# Editing a minibinder against a DinB family protein

Our target is a DinB family protein from Acidobacteriota.

Target sequence: MEIVAKVKTKLKLQDYRPGAIGSLLDEYERAVYDLKKVLEDVSDDAYVLVADAETKDEDCRSIETIMNHVVRAGKHYIRYIRESLSMEASPVESSKFAKDDIAVELDKVIAETEAVFLGRWDEINEKMTSVYINSGWGVRYNIDQMLEHAVVHILRHRRQIEKFKLILENN

Starting binder sequence: MEYYIQRVRVLSYSPNGEPTNLVLFLKTEDDEEPSLVFLRIFKDDDGEVAVRISDLIDEAEDLVAEFIEELFEEYDFDL

A model of the two together, with the target as the first chain:
Amino acid sequence: MEIVAKVKTKLKLQDYRPGAIGSLLDEYERAVYDLKKVLEDVSDDAYVLVADAETKDEDCRSIETIMNHVVRAGKHYIRYIRESLSMEASPVESSKFAKDDIAVELDKVIAETEAVFLGRWDEINEKMTSVYINSGWGVRYNIDQMLEHAVVHILRHRRQIEKFKLILENN
Amino acid sequence: MEYYIQRVRVLSYSPNGEPTNLVLFLKTEDDEEPSLVFLRIFKDDDGEVAVRISDLIDEAEDLVAEFIEELFEEYDFDL
Repeated sequence: MEIVAKVKTKLKLQDYRPGAIGSLLDEYERAVYDLKKVLEDVSDDAYVLVADAETKDEDCRSIETIMNHVVRAGKHYIRYIRESLSMEASPVESSKFAKDDIAVELDKVIAETEAVFLGRWDEINEKMTSVYINSGWGVRYNIDQMLEHAVVHILRHRRQIEKFKLILENN
Repeated sequence: MEYYIQRVRVLSYSPNGEPTNLVLFLKTEDDEEPSLVFLRIFKDDDGEVAVRISDLIDEAEDLVAEFIEELFEEYDFDL
């Protein structure tokens, strides 16, 4: 079945998004996948339990609040990128997704990010350092830096959730 | 204008390698941006395989239904 193997290889190569921006989106998607894996064994009860009652950051009290913050942040990154490209952008609405819905919402963030770039990869990869994004926290990014921030943001919160799982397991 | 599928991405697979979560990027020739339709294939409370469609576009219902039919022709979905 050599012919079938070659077709599968060709299809797998098409899964790699083009250029620097495409590679950052690929890593963003992989980071999201790993975060979803960490959630797979979290019960509905553990998801909502307060693991850090002492934090002054309301978004960091439980796995639920962290995950909803992550989804909102991802939607804000999409909005900022769209605005910087003069595209229509919807407001990010407040929400409190349950565990079963949060993984779907993360997948939507990745897909909606890709939708901004789909069919324009060459243009975006050429503009990536010259299109500026003004974040809601006073930092100016280009598209490359915004996606780097998005990836690291997922990694930071995955670490935080792994820590919370240990805290909740010892209770 | 008639919708077509610009891109399909499988978001997750079952243990048997069956695509259980997918996104369809739908476009017309006049649209600058795709519209997204999400599919989830799952086993319902009666033990039957079902499809949940999110953000379905009325004008693309037949296109999405045809895609789902083709998907079930290729996979048995033994979930």

The structures and effects we discuss all come from computational predictions, assessed at the binding interface, and none is measured.

## 1. Proline in place of Glu33

We begin in a binder loop, where Glu33 forms a salt bridge with the target's Arg82 and rests against its Met87. Putting proline here is predicted to be severely damaging. The binder can no longer be placed reliably, perhaps because proline removes the charge and restricts the backbone.

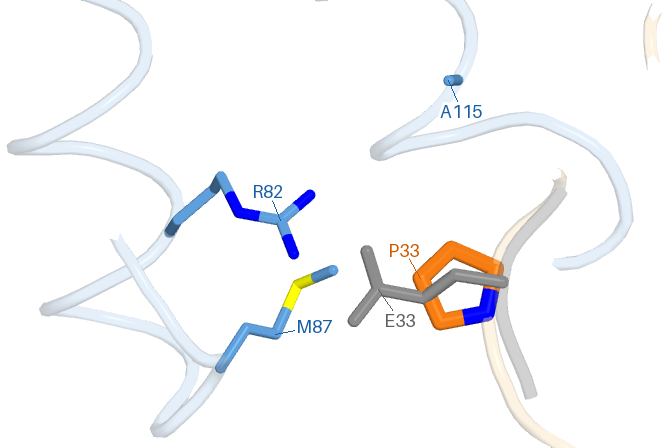
Proline in place of Glu33 near the target's Arg82 and Met87, with the old side chain gray, the new one orange and target residues blue. These views use one predicted model apiece and draw its polar contacts as dashes; the text counts only contacts that most of the models share.

## 2. Aspartate in place of Glu33

What about aspartate opposite the target's Arg82 and Met87? This too is a much poorer predicted binder than the parent sequence, with an uncertain placement. Aspartate keeps the charge but is one carbon shorter, so reach seems to matter.

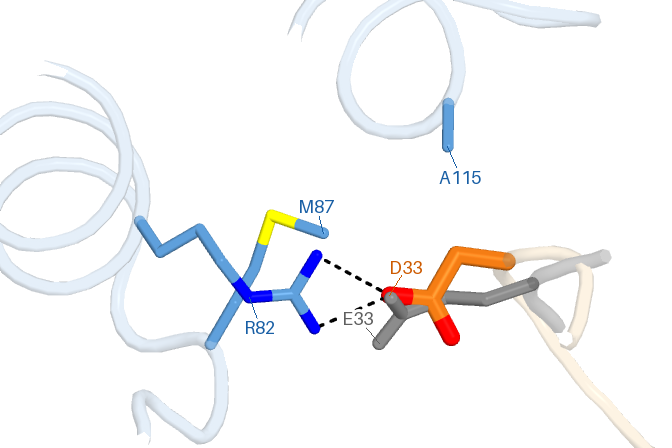
Aspartate in place of Glu33, beside the target's Arg82 and Met87.

## 3. Leucine in place of Phe25

On the binder's second strand, Phe25 lies against the target's helical Ala111, Glu114 and Ala115, and Leu118 just beyond. The calculation strongly disfavors leucine here and finds no dependable arrangement. A smaller, branched side chain probably cannot cover the same surface.

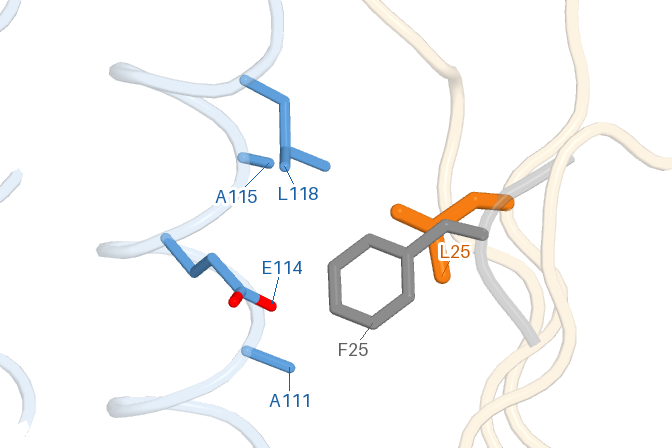
Leucine in place of Phe25, with the target's Ala111, Glu114, Ala115 and Leu118.

## 4. Tyrosine in place of Phe25

Now we offer that same patch a tyrosine. The edit is predicted to be damaging, though less so than leucine, and the placement is again doubtful. Keeping the ring may help, while its hydroxyl may suit this largely nonpolar spot poorly.

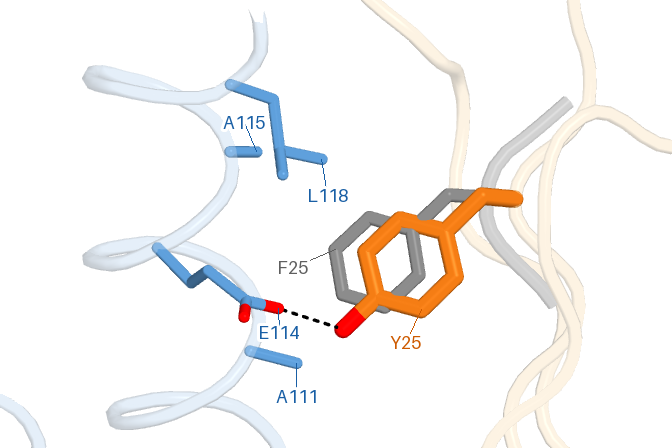
Tyrosine in place of Phe25, facing the target's Ala111, Glu114, Ala115 and Leu118.

## 5. Tyrosine in place of Leu36

Leu36, on the binder's third strand, touches the target's Ala111 and Glu112. Tyrosine is predicted to be tolerated, with no real gain, so we keep the parent sequence. It meets the same partners, suggesting there is room for a ring but little use for one.

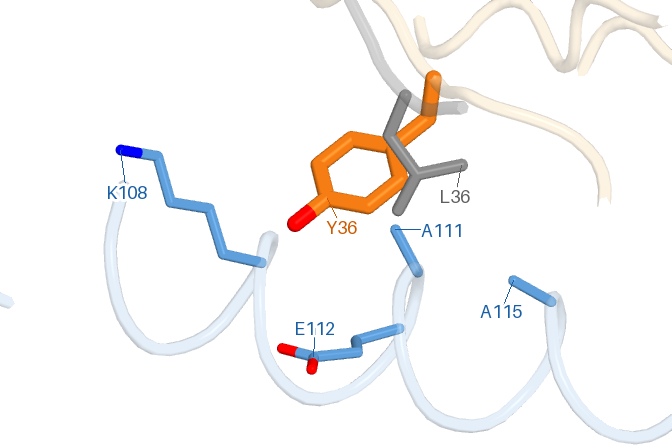
Tyrosine in place of Leu36, near the target's Ala111 and Glu112.

## 6. Glycine in place of Arg9, glutamate in place of Leu11, arginine in place of Glu33

On the binder's first strand, Arg9 pairs with the target's Glu29, close to its Arg17, and Leu11 touches the target's Asp107. Glu33 still pairs with Arg82. Together the edits make a far poorer predicted binder, with no trustworthy placement. Both salt bridges lose their binder partner, and like charges could meet at Asp107 and Arg82, but we cannot apportion the blame.

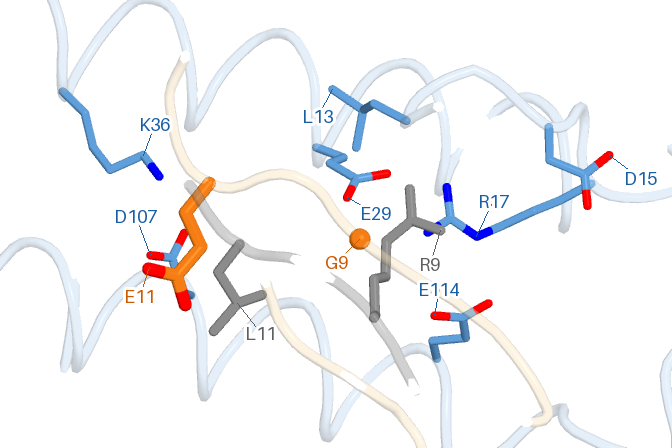
Glycine in place of Arg9 and glutamate in place of Leu11, with target residues including Arg17, Glu29 and Asp107.

## 7. Phenylalanine in place of Leu11

Next we change only Leu11, the neighbor of the target's Asp107. The calculation strongly favors phenylalanine, and this design becomes the parent sequence. The ring keeps Asp107 and reaches the target's Ile110 and Ala111, probably burying nonpolar surface that leucine leaves uncovered.

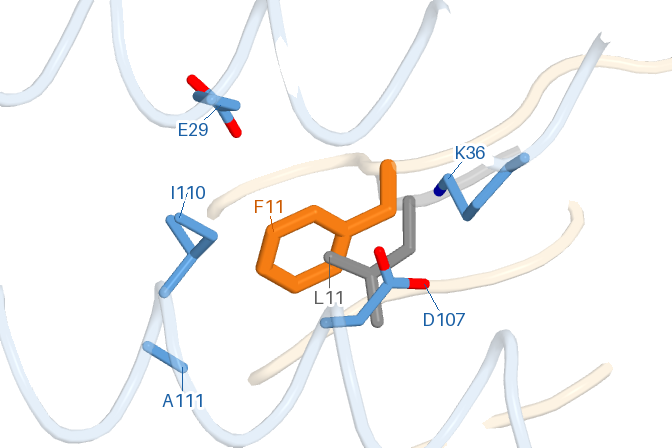
Phenylalanine in place of Leu11, beside the target's Asp107, Ile110 and Ala111.

## 8. Glutamate in place of Gln6, arginine in place of Lys27, glutamate in place of Ser54

The binder's Gln6 touches the target's Leu118, while Lys27 and Ser54, on the second and fourth strands, have no lasting partners. The combination is predicted to be advantageous, and we carry all three edits forward.

Glu6 stays against Leu118, Arg27 hydrogen-bonds to that residue's backbone, and Glu54 forms a salt bridge with the target's Lys108. The binder's Pro19 and Leu22 also meet the target's Val7. The longer-reaching polar side chains plausibly help, though no edit is tested alone.

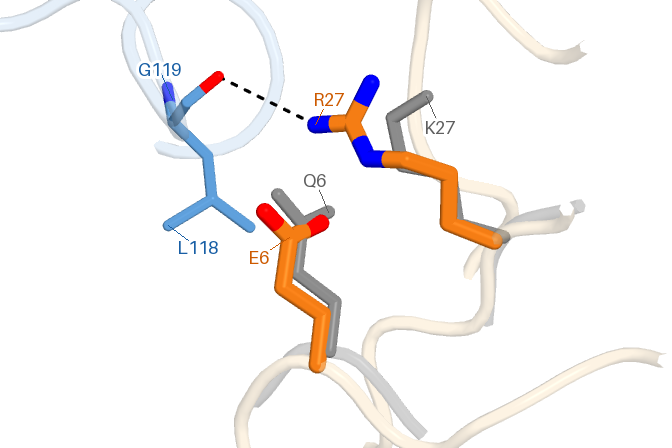
Glutamate in place of Gln6 and arginine in place of Lys27, near the target's Leu118 and Gly119.

## 9. Glutamine in place of Arg9, tyrosine in place of Arg27, alanine in place of Glu70

By now the binder's Arg9 binds both the target's Glu29 and its Asp15 backbone. Arg27 holds the Leu118 backbone, and Glu70, on the binder's helix, touches the target's Met1 and Val4. This design is heavily disfavored by the calculation.

Gln9 keeps only a hydrogen bond to Glu29, Tyr27 merely grazes Leu118, and Ala70 loses contact. Any of these losses could contribute.

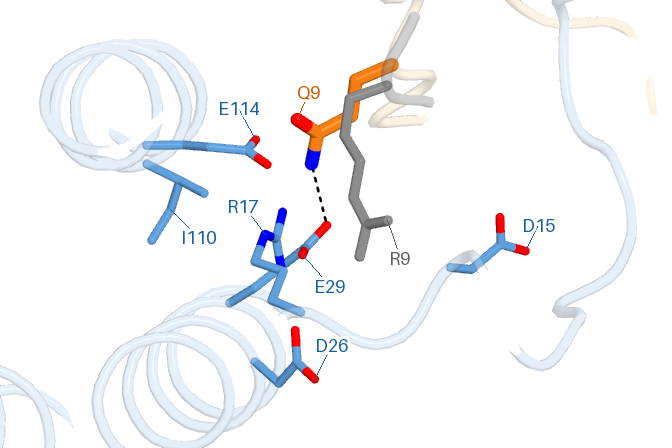
Glutamine in place of Arg9, with the target's Asp15, Arg17 and Glu29.

## 10. Serine in place of Glu6, tyrosine in place of Phe11, leucine in place of Glu70

Here the binder's Glu6 starts against the target's Leu118, Phe11 against Asp107, Ile110 and Ala111, and Glu70 against Met1 and Val4. We get a poorer predicted binder.

Tyr11 keeps the ring's partners, adding the target's Glu29 and a hydrogen bond to the Ala111 backbone. However, Ser6 lets go, Leu70 only brushes Val4, and the binder's Phe25 loses Ala111 and Glu114. Those losses may outweigh the gains.

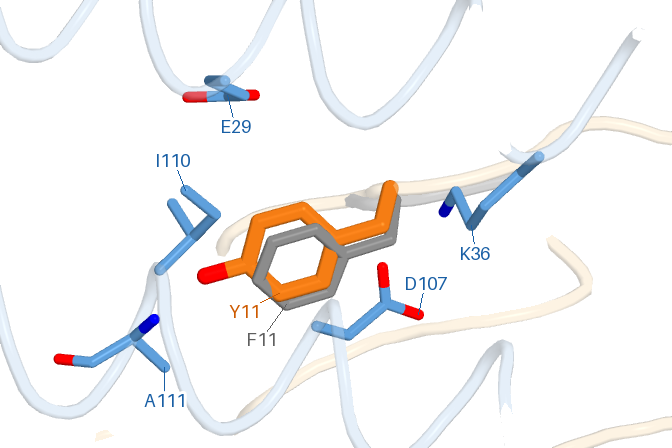
Tyrosine in place of Phe11, among the target's Glu29, Asp107, Ile110 and Ala111.

## 11. Methionine in place of Glu6, asparagine in place of Val10, phenylalanine in place of Arg40

The binder's Glu6 touches the target's Leu118, while Val10 and Arg40 only skim the target's Val7 and Val104, respectively. These edits are predicted to be very damaging.

Met6 retains Leu118 and Phe40 settles against Val104, but Asn10 finds no partner and the binder shifts. Its Pro19 and Leu22 leave Val7, and Arg27 loses its hydrogen bond, which may explain the cost.

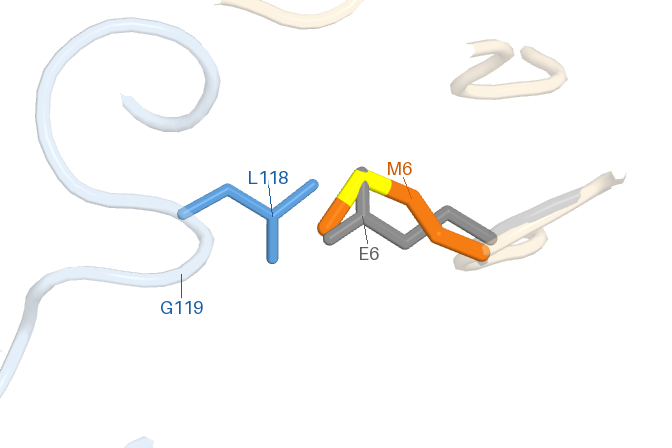
Methionine in place of Glu6, beside the target's Leu118 and Gly119.

## 12. Tryptophan in place of Phe11, phenylalanine in place of Arg40, asparagine in place of Phe67

Recall that the binder's Phe11 covers the target's Asp107, Ile110 and Ala111, and Arg40 skims Val104. Phe67, on the binder's helix, lies against the target's Ile3 and Val7. The result is a much poorer predicted binder.

The binder shifts, with Trp11 meeting Asp107 and Lys108, Phe40 meeting Val104, and Asn67 making no lasting contact. Tryptophan may be too bulky, although losing the nonpolar Phe67 could matter as much.

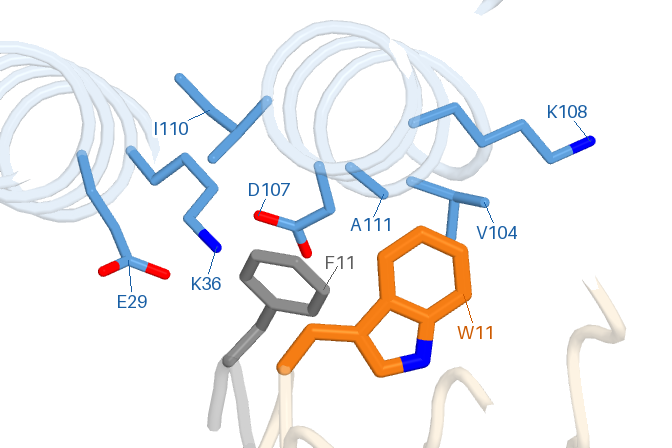
Tryptophan in place of Phe11, with the target's Asp107, Lys108, Ile110 and Ala111.

## 13. Isoleucine in place of Phe11 and of Leu22, leucine in place of Glu70

Alongside Phe11 on the target's helix, we change the binder's Leu22, which touches the target's Val7, and Glu70, which touches Met1 and Val4. The calculation disfavors this design. Ile11 reaches only Asp107, while Ile22 and Leu70 lose their partners. Being nonpolar is apparently not enough without the shape to reach.

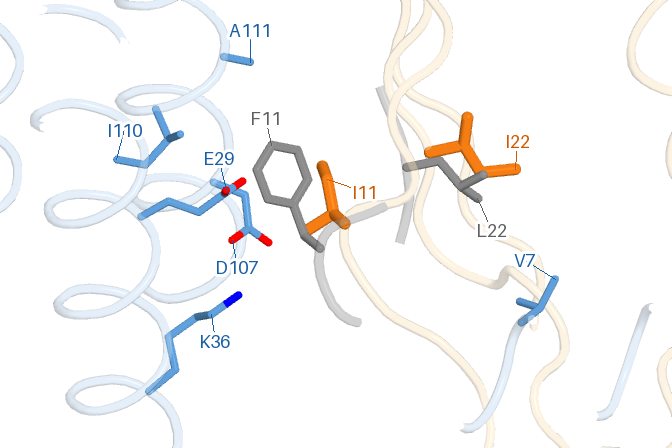
Isoleucine in place of Phe11 and of Leu22, with the target's Val7, Asp107, Ile110 and Ala111.

## 14. Asparagine in place of Gly17, isoleucine in place of Val23, valine in place of Tyr75

The binder's Val23 touches the target's Ala111. In the binder's loops, Gly17 grazes the target's Thr9 and Tyr75 hydrogen-bonds to the Val7 backbone. This set is predicted to be highly damaging.

Ile23 adds the target's Asp107, but Asn17 has no partner, and Val75 trades the hydrogen bond for contact with the target's Lys8. The binder's Tyr13 also leaves Thr9, so a looser hold on the target's N-terminal segment may be responsible.

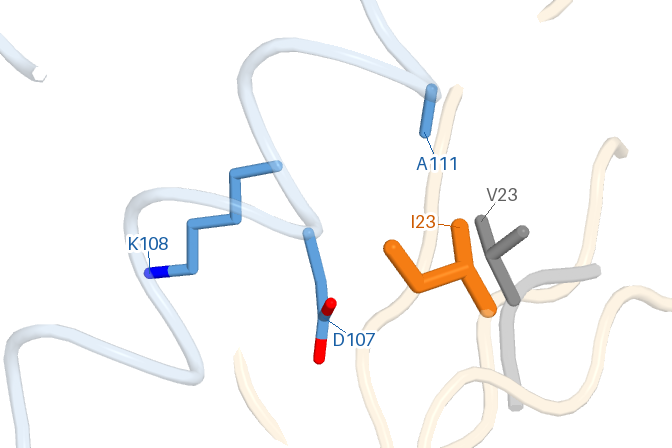
Isoleucine in place of Val23, near the target's Asp107, Lys108 and Ala111.

## 15. Arginine in place of Pro19

Pro19, in a binder loop, rests on the target's Val7. With arginine there, the design is a poorer predicted binder. Arg19 hydrogen-bonds to the backbone of the target's Asp100 as the binder moves, and the binder's Tyr13, Leu22 and Phe67 lose contacts with the target's N-terminal segment. Proline probably helps hold that arrangement together.

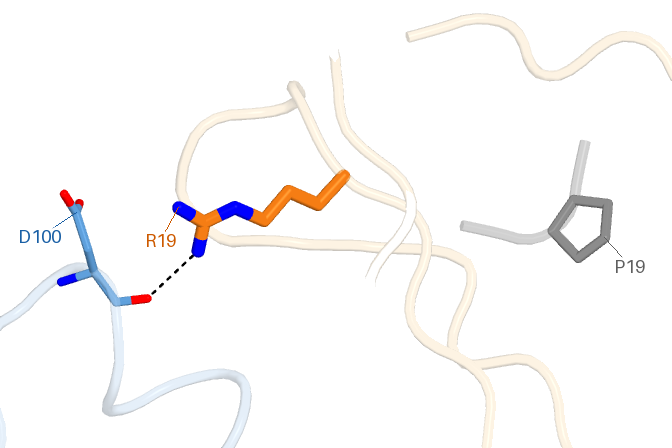
Arginine in place of Pro19, with the target's Asp100 and the old binder laid onto the new pose.

## What this target wants

The best is design 8, carrying Glu6, Phe11, Arg27 and Glu54. It is a far better predicted binder than the starting design, with a confidently modelled interface.

Final binder sequence: MEYYIERVRVFSYSPNGEPTNLVLFLRTEDDEEPSLVFLRIFKDDDGEVAVRIEDLIDEAEDLVAEFIEELFEEYDFDL

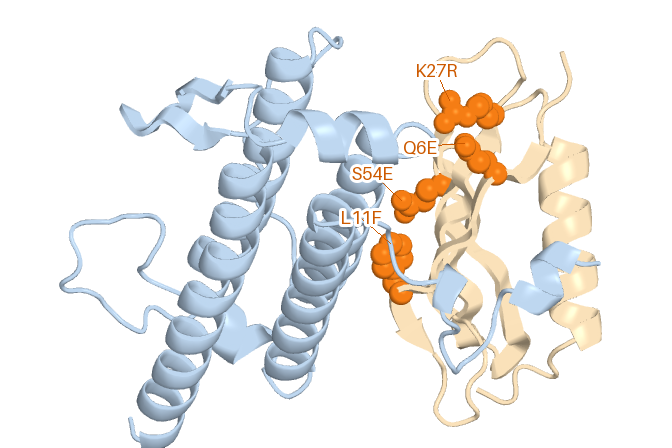
The whole final complex, with the target pale blue, the binder pale orange and side chains that differ from the start as orange spheres.

The predictions favor phenylalanine at binder positions 11 and 25, covering the target from Asp107 to Leu118. Val23, Leu36 and Phe38 fill out that surface, and position 36 also accepts tyrosine.

Around this core, they favor a full-length glutamate at binder position 33, facing the target's Arg82. Evidence from combined edits also supports Arg9 facing Glu29, Arg27 at the Leu118 backbone, and Glu54 facing Lys108.

The target's N-terminal segment appears to suit the binder's nonpolar Pro19, Leu22 and Phe67, helped by Glu70 and Tyr75, though only Pro19 is tested alone. The predictions discourage shrinking the key rings, adding a hydroxyl at position 25, shortening Glu33, or gaining a new contact at the price of shifting the whole binder.